Redesigning an antibody Fv against an ETS domain

An arginine on a helix of the target, an ETS domain-containing protein from Protostomia, sat between aspartates from the first and third heavy-chain loops of the starting antibody. Around it lay other basic side chains, exposed tyrosines and a few acids.

Target: GQIQLWQFLLELLSDCGNSSCITWEGTNGEFKMIDPDEVARRWGERKSKPNMNYDKMSRALRYYYDKNIMTKVHGKRYAYKFDFAGLAQTMQPATVDPVINA

Starting Fv: VH: QVQLVQSGAEVKKPGASVKVSCKASGYTFTDYDFQWVRQAPGQGLEWMGEINYDRDSTEYTENFKDRVTMTRDTSTSTVYMELSSLRSEDTAVYYCARDDDTPRSGGRMDVWGQGTLVTVSS VL: DIQMTQSPSSLSASVGDRVTITCGASENDPFSVNWYQQKPGKAPKLLIYGDNNLEDGVPSRFSGSGSGTDFTLTISSLQPEDFATYYCQNQAGEAVTFGQGTKVEIK

In silico complex, binder last:
Amino acid sequence: GQIQLWQFLLELLSDCGNSSCITWEGTNGEFKMIDPDEVARRWGERKSKPNMNYDKMSRALRYYYDKNIMTKVHGKRYAYKFDFAGLAQTMQPATVDPVINA
Amino acid sequence: QVQLVQSGAEVKKPGASVKVSCKASGYTFTDYDFQWVRQAPGQGLEWMGEINYDRDSTEYTENFKDRVTMTRDTSTSTVYMELSSLRSEDTAVYYCARDDDTPRSGGRMDVWGQGTLVTVSS
Amino acid sequence: DIQMTQSPSSLSASVGDRVTITCGASENDPFSVNWYQQKPGKAPKLLIYGDNNLEDGVPSRFSGSGSGTDFTLTISSLQPEDFATYYCQNQAGEAVTFGQGTKVEIK
Repeated sequence: GQIQLWQFLLELLSDCGNSSCITWEGTNGEFKMIDPDEVARRWGERKSKPNMNYDKMSRALRYYYDKNIMTKVHGKRYAYKFDFAGLAQTMQPATVDPVINA
Repeated sequence: QVQLVQSGAEVKKPGASVKVSCKASGYTFTDYDFQWVRQAPGQGLEWMGEINYDRDSTEYTENFKDRVTMTRDTSTSTVYMELSSLRSEDTAVYYCARDDDTPRSGGRMDVWGQGTLVTVSS
Repeated sequence: DIQMTQSPSSLSASVGDRVTITCGASENDPFSVNWYQQKPGKAPKLLIYGDNNLEDGVPSRFSGSGSGTDFTLTISSLQPEDFATYYCQNQAGEAVTFGQGTKVEIK
């Protein structure tokens, strides 16, 4: 399927060769975009969207705040924090609902 | 207490410019984005654009991008919206609003200024 | 840009009625919906954010629901102070857009 932004960011973060533009820092799940324009450019390449920029990418991340996947680290520019418990819950198969999925 | 206080009403002629100020107090000014929204008499809300706290970058709607400039002054905790080449259809109340993304929110305009009436007439 | 279409554009209701306002999005992109109340001569007031979260200080008779392209604001028991105009708002991608508004009037 089509890669989602949270998966793309994790892909970059899993390779320490990308530390010049994005890196883990701070508490568990916290990361910072060292070069946010480069991260956005790579995201644009992945999605074939040449006009992608940090402002557009960062606004797309706001959806994750509402879905308990990620939060903004206030007081630190370009810093975000994965909510791995929330992300794990999102990736689980739909719970069996006796009325809907039984 | 968190509040946004806007500059007073303005009367302008077509072709002029207006600069509306919005002074923030009661919180850490540099942690939040700001939005500008206008409302023509008897009409709905129209988003004009925003200024982002991360780098003072701006995003404007297509309708305004050629005529609007949004800026901020962190030393006075004030945001500004300047609209040029005014027309009679620009007569509206102009609002600033704080964009709060806490806790665990993708953004919401939780605090609004009182509004600034700009009247454009010949 | 995603367009938000509210329905109905106006309604008349009595105190105590259950009121439902809908907001339809033109595209099924990932986004969240906020709801605002506005009384004449006043700035809008945030009611609901992130589809279904009640803003602090807002009465529990207000609730939000929905997903995808269809979103709903519900007032479970309309009060005299609830006669106002209501707006949905999306915050998706590159722009913020508002619905055209729903005016709730006393019957």

Antibody residues are marked HC (heavy chain) or LC (light chain), and unmarked residues belong to the target. Numbering is sequential along each chain. All structures and binding effects were computed, and only experiments could confirm them. Each round mutated the template, meaning the best design up to that point.

1. HC D54E, HC R104Y and LC G50R together reduced predicted binding. In the template, HC D54 in CDR-H2 formed a salt bridge with K72 and hydrogen-bonded to Y54, while HC R104 in CDR-H3 paired with D83. Tyrosine could not supply that positive charge, and LC R50 added bulk near D66. The variant had no reliable pose, so either explanation remained an inference.

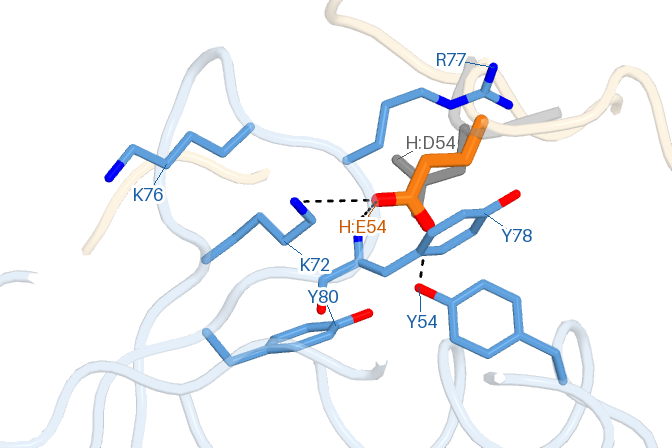
HC D54E is shown near Y54, K72 and Y78, with the old side chain gray, the new one orange and target residues blue. Only one of the repeated predictions is pictured each time, with dashes for its possible hydrogen bonds; some don't hold up in repeat predictions, and the text doesn't count them.

2. With LC F31W, S32N and E94D, the design scored below the template. LC S32 in CDR-L1 had hydrogen-bonded to D66, whereas LC F31 only grazed Y63, and LC E94 grazed K56 and R59. The longer asparagine may have fitted poorly against D66, but the modelled complex was too uncertain to tell.

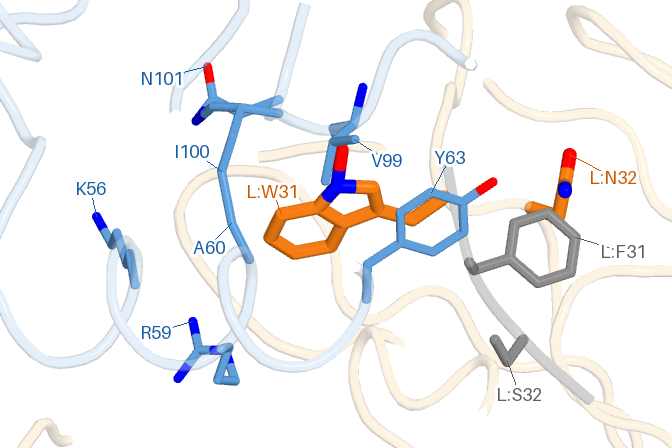
LC F31W and S32N are shown with R59, A60, Y63 and V99.

3. HC D54L, D101E and R104Y were predicted to diminish binding. Leucine could not reproduce the salt bridge from HC D54 to K72, and the arginine facing D83 was again removed. HC D101 had contacted Y65 and H74. Lost charge pairing was a plausible cause, although no dependable pose supported it.

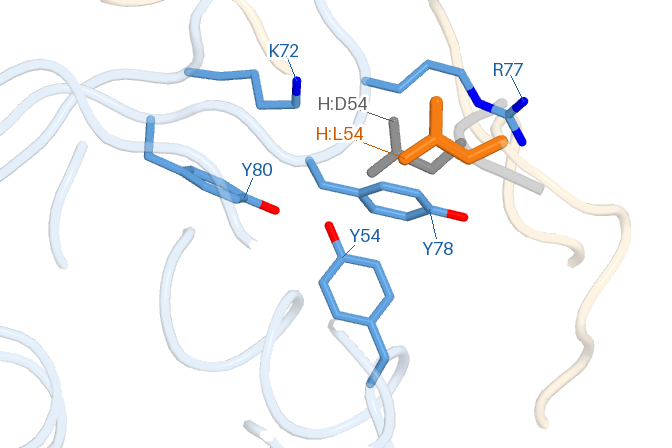
HC D54L is shown among Y54, K72, R77 and Y78.

4. After HC D31S, HC G107K, LC P30L and LC E94D, predicted affinity fell sharply. LC P30 had rested against Y63, and the other positions made only glancing contact. A lysine at HC 107 might have been repelled by nearby R62, the arginine held between HC D33 and HC D99, but the variant could not be placed with confidence.

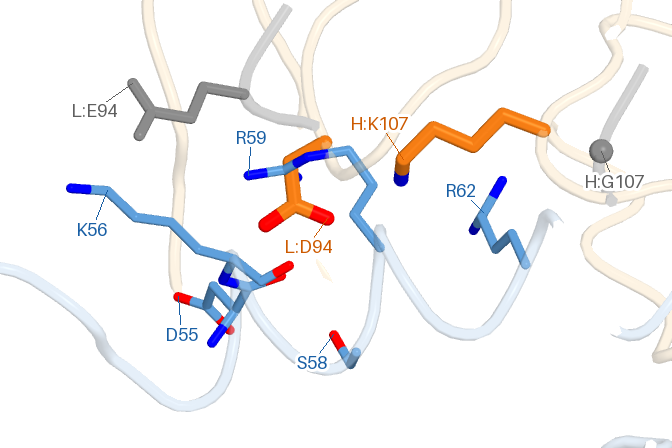
LC E94D and HC G107K are shown near K56, R59 and R62, with the variant laid onto the template's pose.

5. The combination of HC Y53W, HC S105F and LC F31D scored far below the template. HC Y53 had both packed against K72 and hydrogen-bonded to it, a fit that the larger tryptophan might not have preserved. The other mutations added bulk near Y65 and D66 and charge near Y63. The new contacts were unresolved.

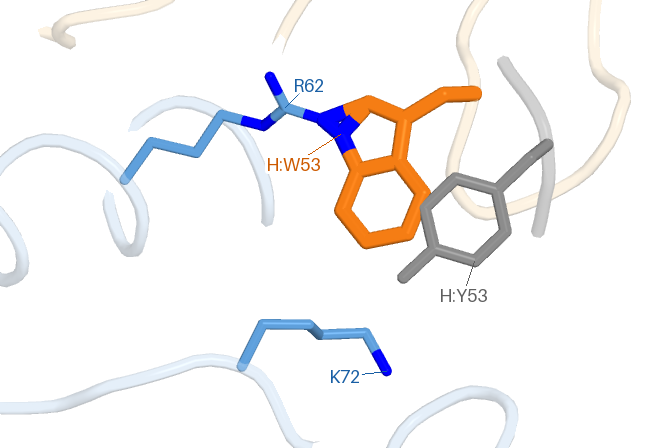
HC Y53W is shown with R62 and K72.

6. HC D101E, HC S105V, LC S32I and LC Q91E lowered predicted affinity. Isoleucine lacked the hydroxyl that suited LC S32 to D66, and valine put another nonpolar group near the same acid. Leaving a carboxylate without polar partners can be costly, though there was no trustworthy pose in which to check this.

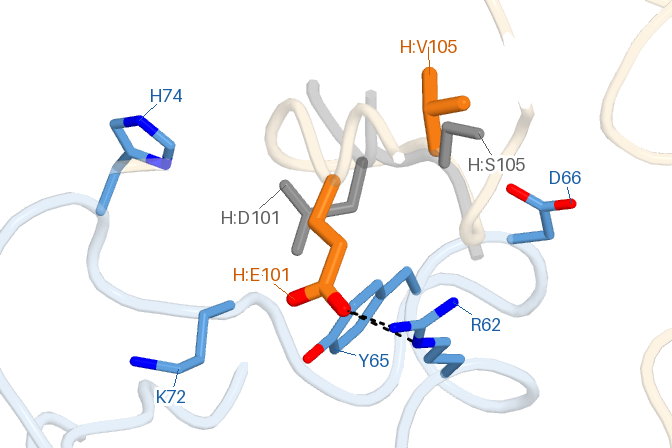
HC D101E and S105V are shown with R62, Y65, D66 and H74.

7. When HC D101E and LC Q91E were combined with LC P30G and S32R, predicted binding was greatly reduced. Glycine removed the ring that lay against Y63 and may have loosened CDR-L1, while arginine needed much more room than serine beside D66. The pose was again uncertain, and the starting design remained the template.

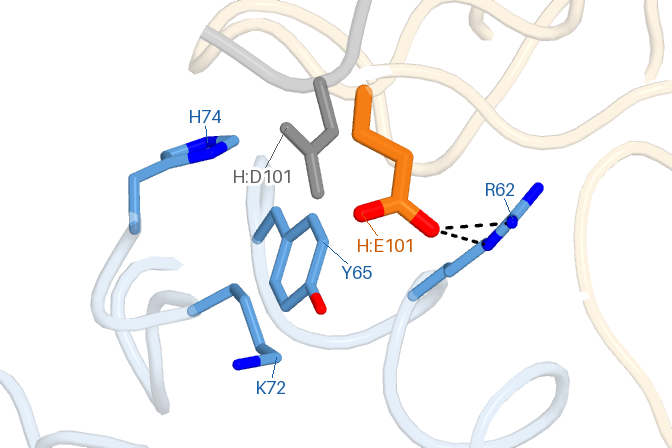
HC D101E is shown beside R62, Y65, K72 and H74.

8. HC D54E, HC E59D, HC D101E and LC V96I were predicted to boost binding, and all entered the template. HC E54 kept the aspartate's contacts and added a hydrogen bond to the Y78 backbone. Shortening HC 59 traded a close approach to the like-charged D55 for salt bridges with K56 and R59. HC E101 exchanged its hydrogen bond to H74 for a salt bridge with R62, and LC I96 newly packed against R59. Better placement of the acids probably helped, although no mutation was tested alone. HC D54E and D101E had both appeared in rejected variants, a reminder that a group's result need not apply to each member.

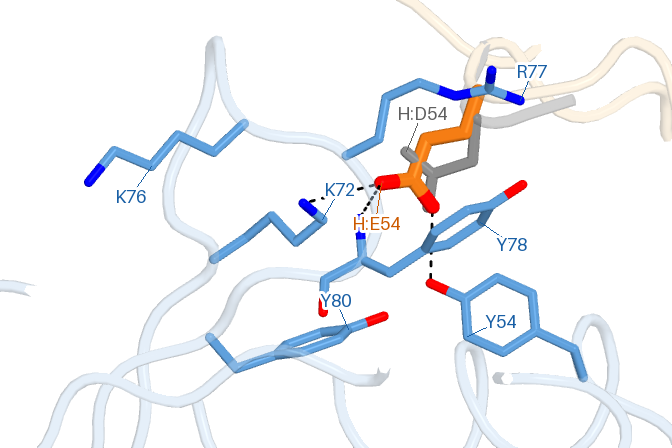
HC D54E is shown with Y54, K72, R77 and Y78.

9. With HC S105R, LC S32L and LC G93L, predicted affinity fell steeply. LC L32 lay against Y63 and D66 but lost the hydrogen bond to the acid. In CDR-L3, LC L93 touched A60 and gave up the backbone hydrogen bond to R59, while HC R105 stayed peripheral. The added packing apparently failed to repay the lost polar contacts.

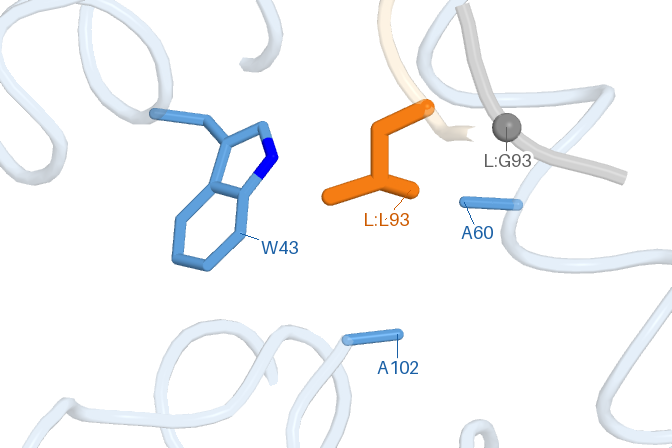
LC G93L is shown with W43, A60 and A102.

10. HC D33N, HC E50D and LC P30Y improved predicted binding and were carried forward. Where proline had touched Y63 and V99, LC Y30 also reached L5, A60 and Y64, and it hydrogen-bonded to Q4 and the L5 backbone. An aromatic ring with a polar tip suited this largely hydrophobic patch and was the likeliest source of the gain. HC D50 preserved the salt bridge to R59, whereas HC N33 surrendered the one to R62.

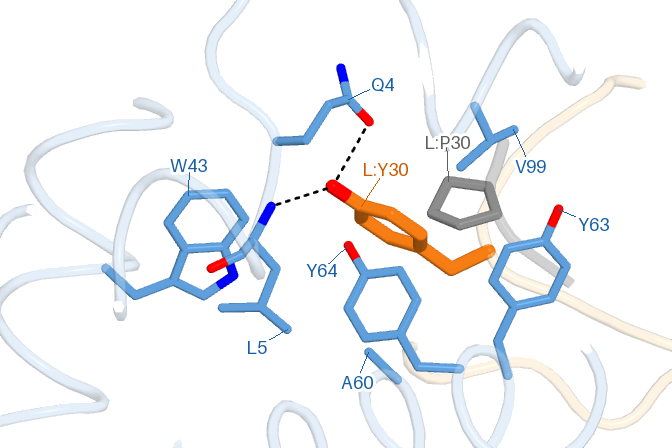
LC P30Y is shown among Q4, L5, A60, Y63, Y64 and V99.

11. A variant carrying HC S105L, LC G50Q and LC G93P scored far below the template. LC P93 kept the backbone bond to R59 and touched A60, while HC L105 made no lasting contact. LC Q50 packed against D66, which lost its hydrogen bonds to LC S32 and the HC G106 backbone. Crowding around D66 was therefore a possible cause.

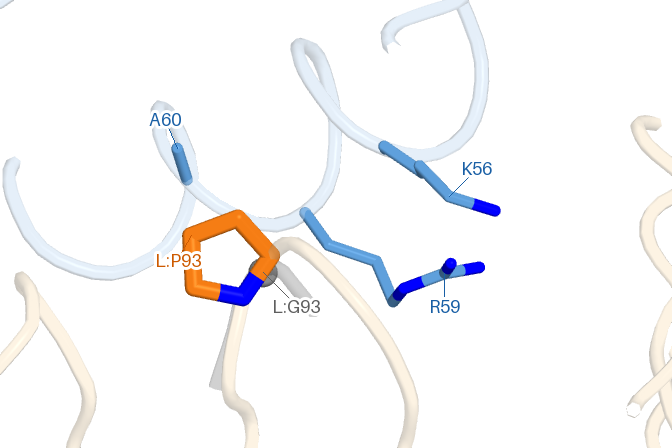
LC G93P is shown beside K56, R59 and A60.

12. On introduction of HC M109F and LC G93T, predicted affinity rose, and both joined the template. LC T93 retained the backbone bond to R59 and packed against M52 and K56, whereas leucine and proline had met A60. Hydrogen bonds also appeared from HC N52 to D55 and from LC Q91 to R62. HC 109 had no steady target contact before or after, so any contribution from it was presumably indirect.

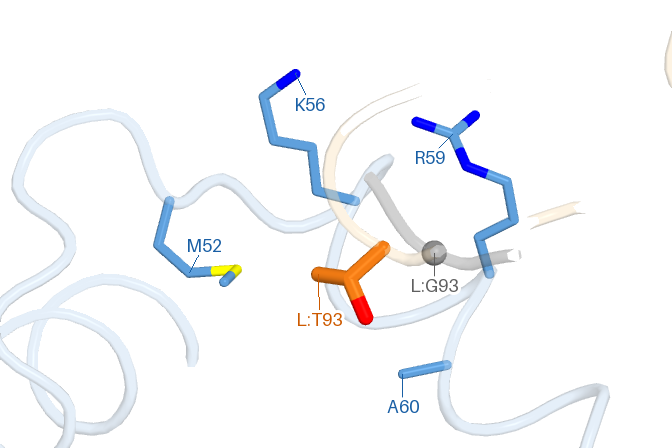
LC G93T is shown with M52, K56, R59 and A60.

13. HC S57R with LC N28Y, S32D and I96P was predicted to diminish binding greatly. HC S57 had hydrogen-bonded to D55, LC N28 had touched V99, and LC I96 had lain against R59. At LC 32, an acid replaced a hydrogen-bond partner of D66 and probably repelled it. Without a reliable pose, these effects could not be weighed.

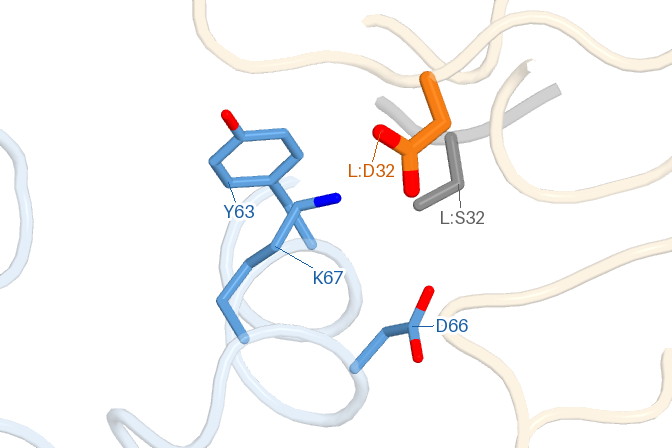
LC S32D is shown near Y63, D66 and K67.

14. HC S57T, LC D29I and LC D51A left predicted binding much reduced. Alanine removed the charge that paired LC D51 in CDR-L2 with K67, and threonine added a methyl group near D55. LC D29 had only brushed V99. The missing salt bridge was a reasonable suspect, but the variant's placement was uncertain.

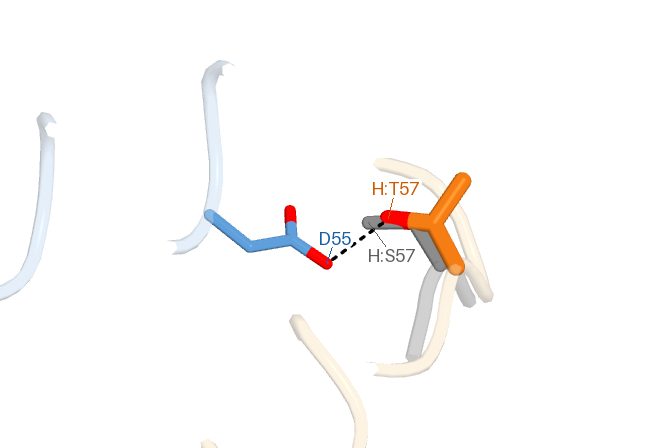
HC S57T is shown with D55.

15. With HC D31E, HC S57R, HC G106S and LC A95S, predicted affinity fell by a wide margin. HC R57 formed a salt bridge with D37 in place of the hydrogen bond to D55, and HC D59 now lay close to that like-charged residue. HC S106 lost the backbone bond to D66. HC E31 gained packing against H74, and LC 95 remained marginal. The disturbances at D55 and D66 seemed to outweigh the new contacts.

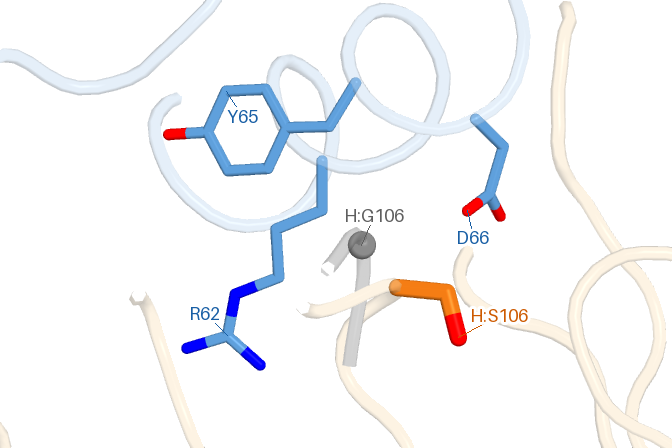
HC G106S is shown with R62, Y65 and D66.

The best design came from round 12 and scored far above the start in predicted binding, with a confidently modelled interface. It carried HC D33N, E50D, D54E, E59D, D101E and M109F, together with LC P30Y, G93T and V96I.

Final Fv: VH: QVQLVQSGAEVKKPGASVKVSCKASGYTFTDYNFQWVRQAPGQGLEWMGDINYERDSTDYTENFKDRVTMTRDTSTSTVYMELSSLRSEDTAVYYCARDDETPRSGGRFDVWGQGTLVTVSS VL: DIQMTQSPSSLSASVGDRVTITCGASENDYFSVNWYQQKPGKAPKLLIYGDNNLEDGVPSRFSGSGSGTDFTLTISSLQPEDFATYYCQNQATEAITFGQGTKVEIK

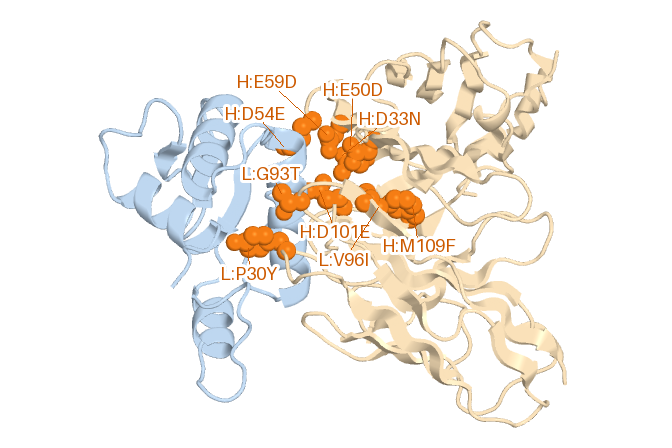
The final complex is shown with the target pale blue, the antibody pale orange and the mutated side chains as orange spheres.

The predictions favored acids of suitable length facing the target's basic residues: HC D50 and D59 at R59, HC D59 also at K56, HC E54 at K72, HC D99 at R62 and LC D51 at K67. They favored packing from HC E101 against R62 and Y65, a tyrosine at LC 30 against L5, Y63 and Y64, a threonine at LC 93 against M52 and K56, and an isoleucine at LC 96 against R59. Small hydrogen-bonding partners suited the target's acids, with HC N52 and S57 at D55, and LC S32 and the HC G106 backbone at D66. Variants scored lower when they crowded D66, replaced either serine, or removed the charge at HC 54, HC 104 or LC 51. Because mutations always came in groups, each single-position preference remained an inference.